Changing an antibody against a bacterial pyrophosphokinase

The surface this antibody covers is mostly loops, with an acidic stretch of helix at one side. It belongs to 2-amino-4-hydroxy-6-hydroxymethyldihydropteridine pyrophosphokinase from Rhodospirillales, an enzyme of folate synthesis. All structures and binding effects described here are computed, and none has been measured.

The target sequence is: MIFIGIGSNLSSPHGGSPRANCHSAVEALNAAGLEVCLCSRWYRSAPVPTSDQPWFVNGVVGLEPEGKHPVPLMELLHQIELDFGRLRKTKNMARTLDLDIIDFDGRVATGGDGVILPHPRMHERAFVLLPLAEIAPDWRHPISAASIYDLIEEIPVEQYAEPIP

The starting antibody, an Fv of heavy and light variable domains, is: VH: EVQLVESGGGLVQPGKSLKLSCEASGFTFSRKNMHWVRQAPGRGLESVAYIDDRSSDIKYADAVKGRFTVSRDNAKNLLFLQMNILKSEDTAMYYCARAAGKRFYWGQGTMVTVSS VL: DIQMTQSPSSLPASLGDRVTINCQASQDITVPVNWYQQKPGKAPKLLIYYTNLLGDGVPSRFSGSGSGRDSSFTISSLESEDIGSYYCQQMYRGSLTFGPGTKLEIK

Residues are numbered sequentially along each chain, not by an antibody scheme. At the start, the heavy chain forms salt bridges with the target's Asp138 and Arg140 and its helical Asp150, Glu153 and Glu154. The light chain rests against the target's Val108, Thr110 and the loop around Ile143.

What does light-chain P32V/Y50S do? This mutant ranks worse than the starting design. Pro32 in CDR-L1 sits against the target's Ile143, which valine only grazes. Tyr50 in CDR-L2 brushes the target's Pro120 and Ile143, while serine makes no lasting contact. Light-chain Arg93 also loses a backbone hydrogen bond to the target's Pro142. Looser packing around Ile143 may be the cost, though the two changes cannot be separated.

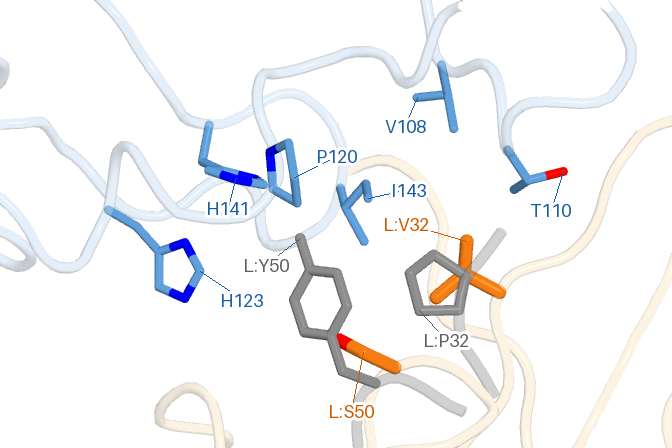
Light-chain P32V/Y50S near the target's Pro120 and Ile143, with old side chains gray, new ones orange and target residues blue. Only one of the repeated predictions is pictured each time, with dashes for its possible hydrogen bonds; the text counts only contacts that most of the models share.

How does light-chain P32Y/Y50L fare at the same positions? It ranks far worse, and the antibody cannot be placed on the target with confidence. Tyrosine may be too bulky for proline's place beside Ile143, or leucine may be a poor substitute for a flat ring, but there are no reliable new contacts to tell us.

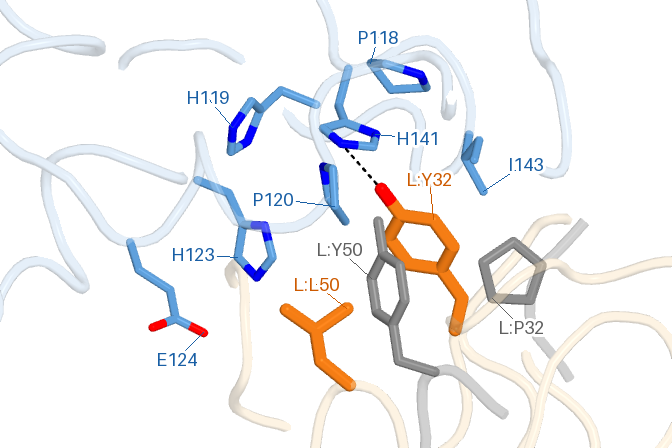
Light-chain P32Y/Y50L with the target's Pro120, His123 and Ile143.

What about heavy-chain N33W with light-chain M91N? The pair is predicted to be strongly deleterious, and the arrangement of the complex becomes uncertain. Asn33 in CDR-H1 normally hydrogen-bonds to the backbone of the target's Ala145, and Met91 in CDR-L3 lies against its Ile143 and Ser144. A large ring replacing a small polar group could disturb this loop contact, as could an amide replacing a hydrophobic chain.

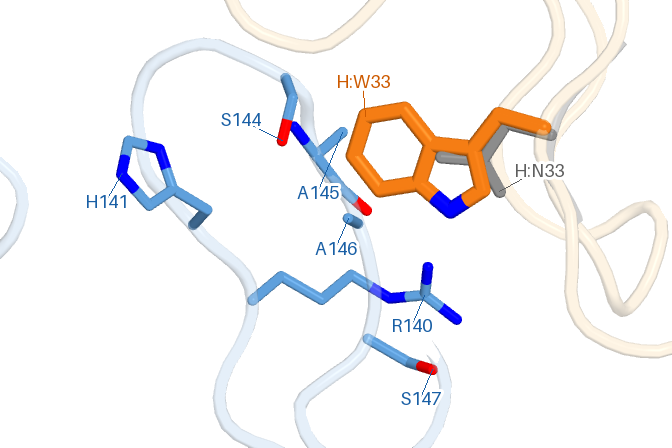
Heavy-chain N33W, with the mutant laid onto the earlier design's pose, near the target's Ser144, Ala145 and Ala146.

What follows from light-chain Y50F/G94S? The mutant is predicted to bind much more weakly, with no dependable binding geometry. Phenylalanine removes only a hydroxyl from the lightly engaged Tyr50. Gly94 in CDR-L3 pairs backbone to backbone with the target's Ile143, and serine might crowd that pairing or disfavor the turn it needs. Neither change is isolated here.

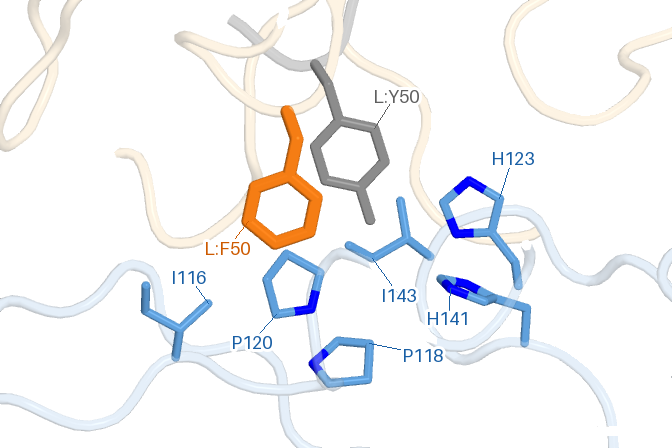
Light-chain Y50F among the target's Ile116, Pro118, Pro120 and His123.

What is the effect of heavy-chain D53Y alone? It ranks far worse, leaving the antibody's position in doubt. Asp53 in CDR-H2 forms a salt bridge with the target's Arg140. Tyrosine removes the charge and adds bulk, and either could explain the result.

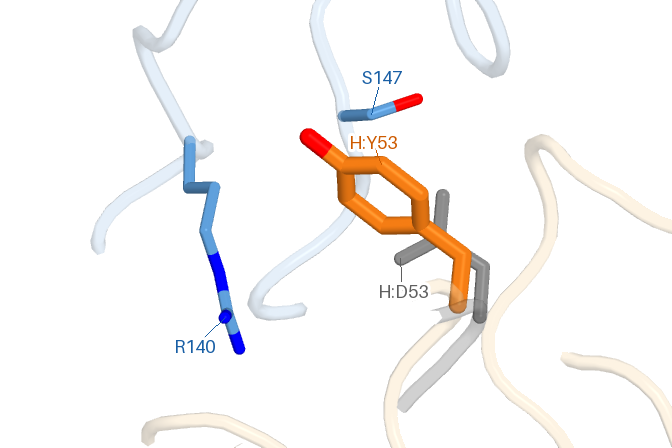
Heavy-chain D53Y beside the target's Arg140 and Ser147.

How does heavy-chain R31Y/A100G compare? It is predicted to bind more tightly and becomes the best design so far, so both changes are carried forward. Arg31 in CDR-H1 makes a salt bridge with the target's Glu153, whereas tyrosine lies across Tyr149, Asp150 and Glu153. In CDR-H3, Ala100 skims the target's Glu154, and glycine skims Asp150 as well. Broader coverage of the helix plausibly helps, although glycine may contribute.

The light chain shifts too. Its Tyr92 moves from the target's Val108 to Ile143, its Met91 leaves Ile143, and its Arg93 loses the backbone-to-backbone bond with Pro142.

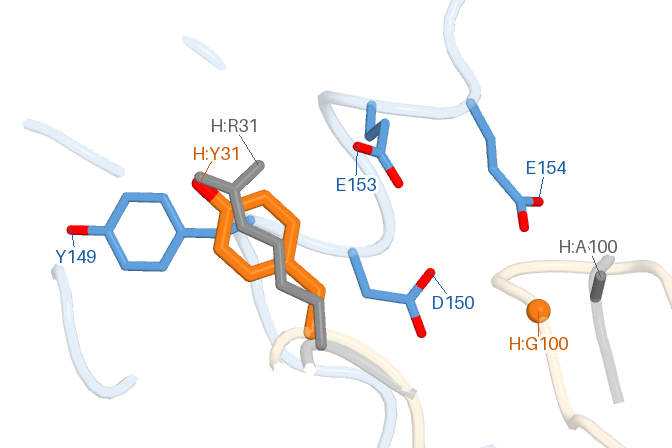
Heavy-chain R31Y/A100G at the target's Tyr149, Asp150, Glu153 and Glu154.

What does light-chain R93F do to this design? The change is predicted to be deleterious. Arg93 in CDR-L3 hydrogen-bonds to the backbone of the target's Gly106 and Pro142. Phenylalanine keeps the main-chain pairing with Ile143 and settles against Pro142 and Ala145, but its ring cannot donate hydrogen bonds. The added packing apparently does not repay their loss.

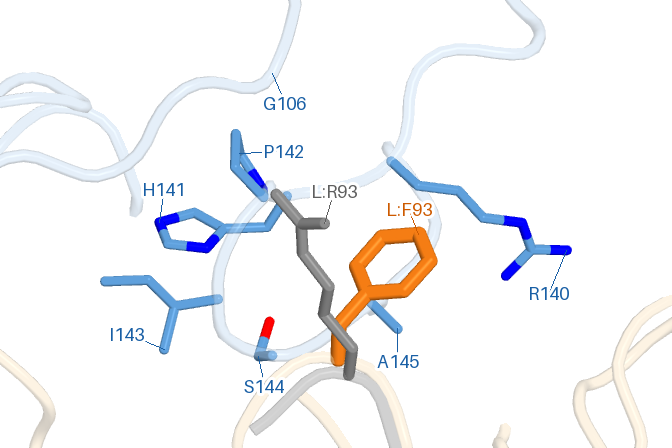
Light-chain R93F near the target's Gly106, Pro142, Ile143 and Ala145.

How does heavy-chain D53S turn out? It ranks far worse than the best design so far and yields no trustworthy model of the complex. Serine is small, so bulk cannot explain this result. Both serine and tyrosine lack aspartate's charge, which suggests that the salt bridge to the target's Arg140 is what matters.

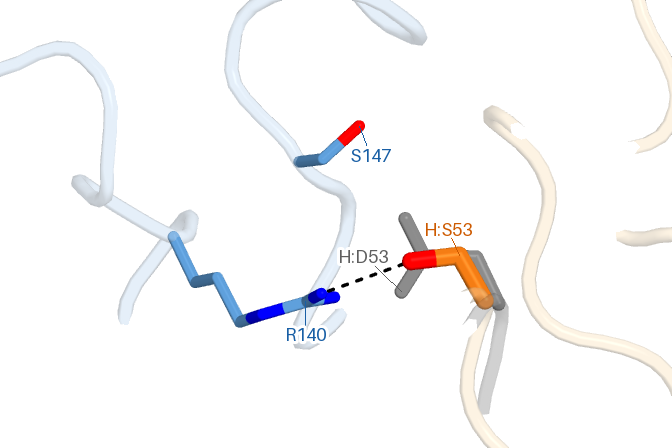
Heavy-chain D53S beside the target's Arg140 and Ser147.

What comes of heavy-chain R98K with light-chain Y92R? Together they are predicted to be about neutral, and neither is kept. Arg98 in CDR-H3 pairs with the target's Glu154, and lysine reaches Asp150 as well. In CDR-L3, arginine has only slight contact with the target's Ile143, where Tyr92 packs. Heavy-chain Thr28, Tyr31 and Lys32 gain hydrogen bonds, while light-chain Arg93 loses its bond to the target's Gly106. The gains and losses may cancel.

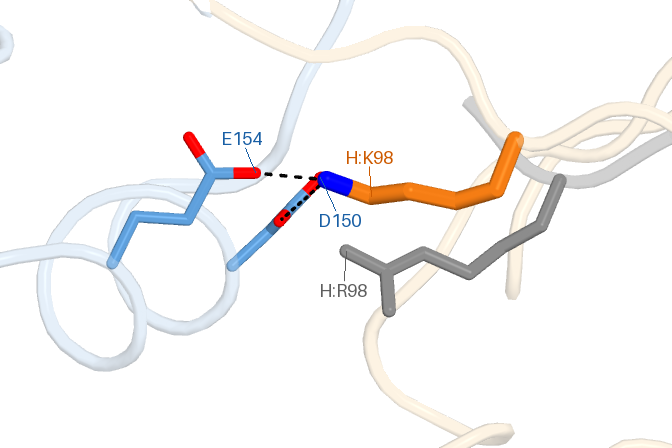
Heavy-chain R98K facing the target's Asp150 and Glu154.

Where does heavy-chain Y31K land? It is predicted to bind much more weakly. Lysine forms a salt bridge with the target's Glu153, as the original arginine does, but gives up tyrosine's packing across the helix. Several light-chain contacts rearrange as well. This single change supports the inference that position 31 benefits more from an aromatic face than from a positive charge, despite its acidic surroundings.

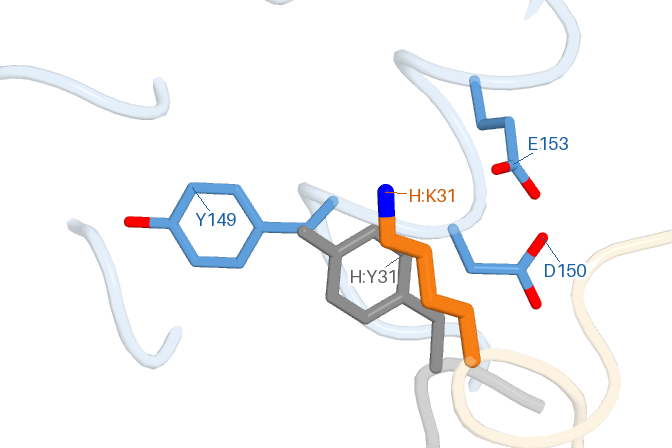
Heavy-chain Y31K at the target's Tyr149, Asp150 and Glu153.

What happens with light-chain Y50W? The mutant ranks about the same and is not adopted. In the best design so far, Tyr50 rests on the target's His123 and hydrogen-bonds to it and to the backbone of Pro120. Tryptophan retains only the packing on His123. Those bonds therefore seem dispensable here, at least when a larger ring takes over.

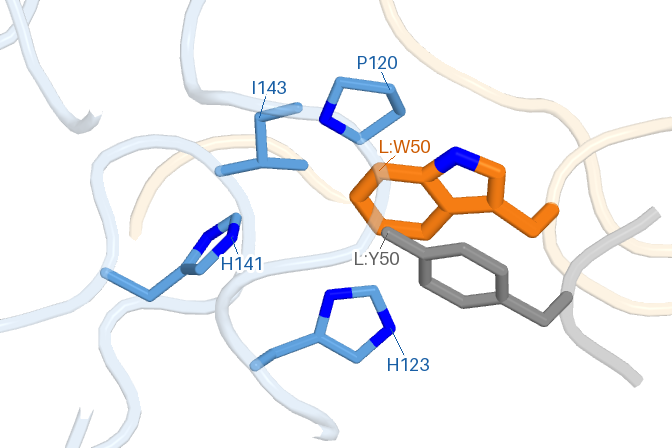
Light-chain Y50W near the target's Pro120 and His123.

What do we get from heavy-chain N33P/G100S? The pair ranks far worse, and how it would sit on the target is unclear. Proline cannot reproduce Asn33's hydrogen bond to the target's Ala145 and may distort the backbone. Serine adds a side chain close to the target's Asp150 and Glu154. Both mutants that replace Asn33 fare badly, but each carries a second change, so the case against replacing it is only suggestive.

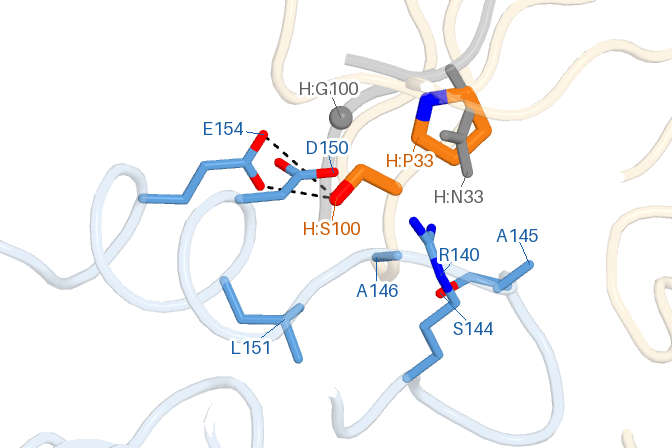
Heavy-chain N33P/G100S near the target's Ala145, Asp150 and Glu154.

What does heavy-chain R54D do? This charge reversal is predicted to weaken binding. Arg54 in CDR-H2 bridges to the target's Asp138 but also lies near the like-charged Arg140. The shorter aspartate gives up that bridge and scarcely reaches Arg140, and light-chain Tyr92 loses its packing on the target's Ile143. Removing a repulsion seems to bring little when no new pairing forms.

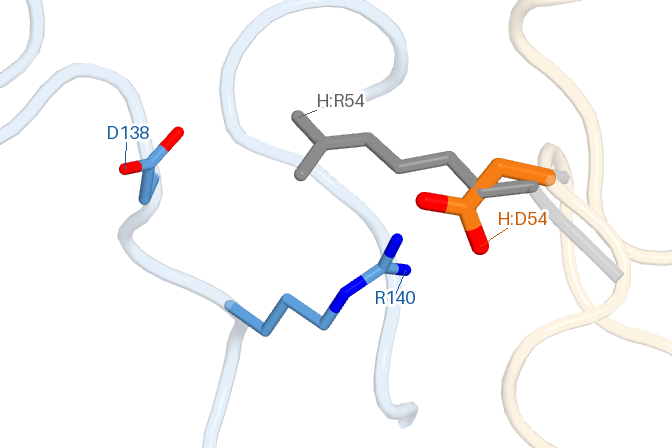
Heavy-chain R54D with the target's Asp138 and Arg140.

And how does heavy-chain G101V compare? It is predicted to be beneficial and is carried forward. The backbone of Gly101 in CDR-H3 hydrogen-bonds to the target's Asp150 and Glu154, whereas valine nestles against His123 and His141. Light-chain Pro32 gains contact with the target's Thr110, and light-chain Tyr50 leaves His123 to pack on Ile116 and bond to the backbone of Pro118. The new nonpolar contact and this reseating appear to outweigh the losses, which include heavy-chain Arg54's salt bridge and light-chain Tyr92's contact with Ile143.

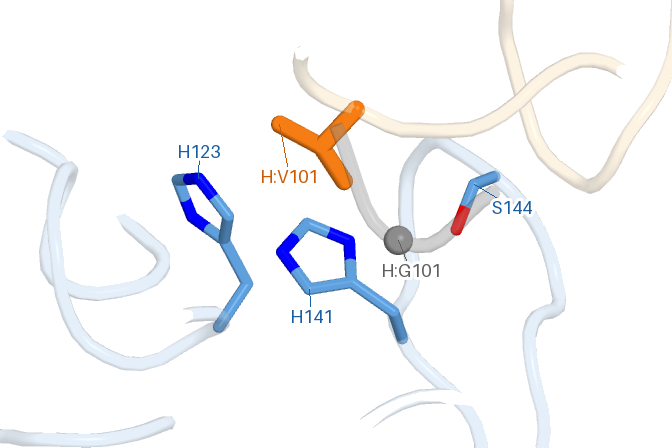
Heavy-chain G101V, with the old binder laid onto the new pose, near the target's His123, His141 and Ser144.

The best design overall carries heavy-chain R31Y/A100G/G101V and the original light chain. It ranks far better than the start, and its interface is predicted with confidence.

Its sequence is: VH: EVQLVESGGGLVQPGKSLKLSCEASGFTFSYKNMHWVRQAPGRGLESVAYIDDRSSDIKYADAVKGRFTVSRDNAKNLLFLQMNILKSEDTAMYYCARAGVKRFYWGQGTMVTVSS VL: DIQMTQSPSSLPASLGDRVTINCQASQDITVPVNWYQQKPGKAPKLLIYYTNLLGDGVPSRFSGSGSGRDSSFTISSLESEDIGSYYCQQMYRGSLTFGPGTKLEIK

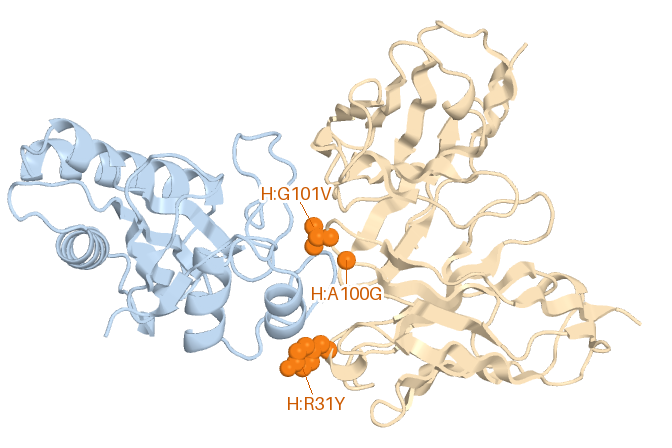
The whole final complex, with the target pale blue, the antibody pale orange and the side chains that differ from the start as orange spheres.

For this target, the predictions favor a mix of charge pairing and close packing. On the heavy chain, they favor aspartate at 53 opposite the target's Arg140, tyrosine at 31 across the helix, and valine at 101 against the two histidines. Glycine at 100 accompanies these, with its own contribution unresolved. In the final model, heavy-chain Lys32, Arg98 and Arg103 meet the helix's acids, Lys102 pairs with the target's Glu124, and Asn33 bonds to its Ala145.

On the light chain, the predictions favor tyrosine or tryptophan at 50 and arginine at 93 as a donor to the target's backbone. More tentatively, they favor keeping Pro32, Met91 and Gly94 around the target's Ile143. They argue against removing the charge at heavy-chain 53, reversing it at 54, trading the ring at 31 for lysine, or exchanging the hydrogen bonds of light-chain Arg93 for aromatic packing.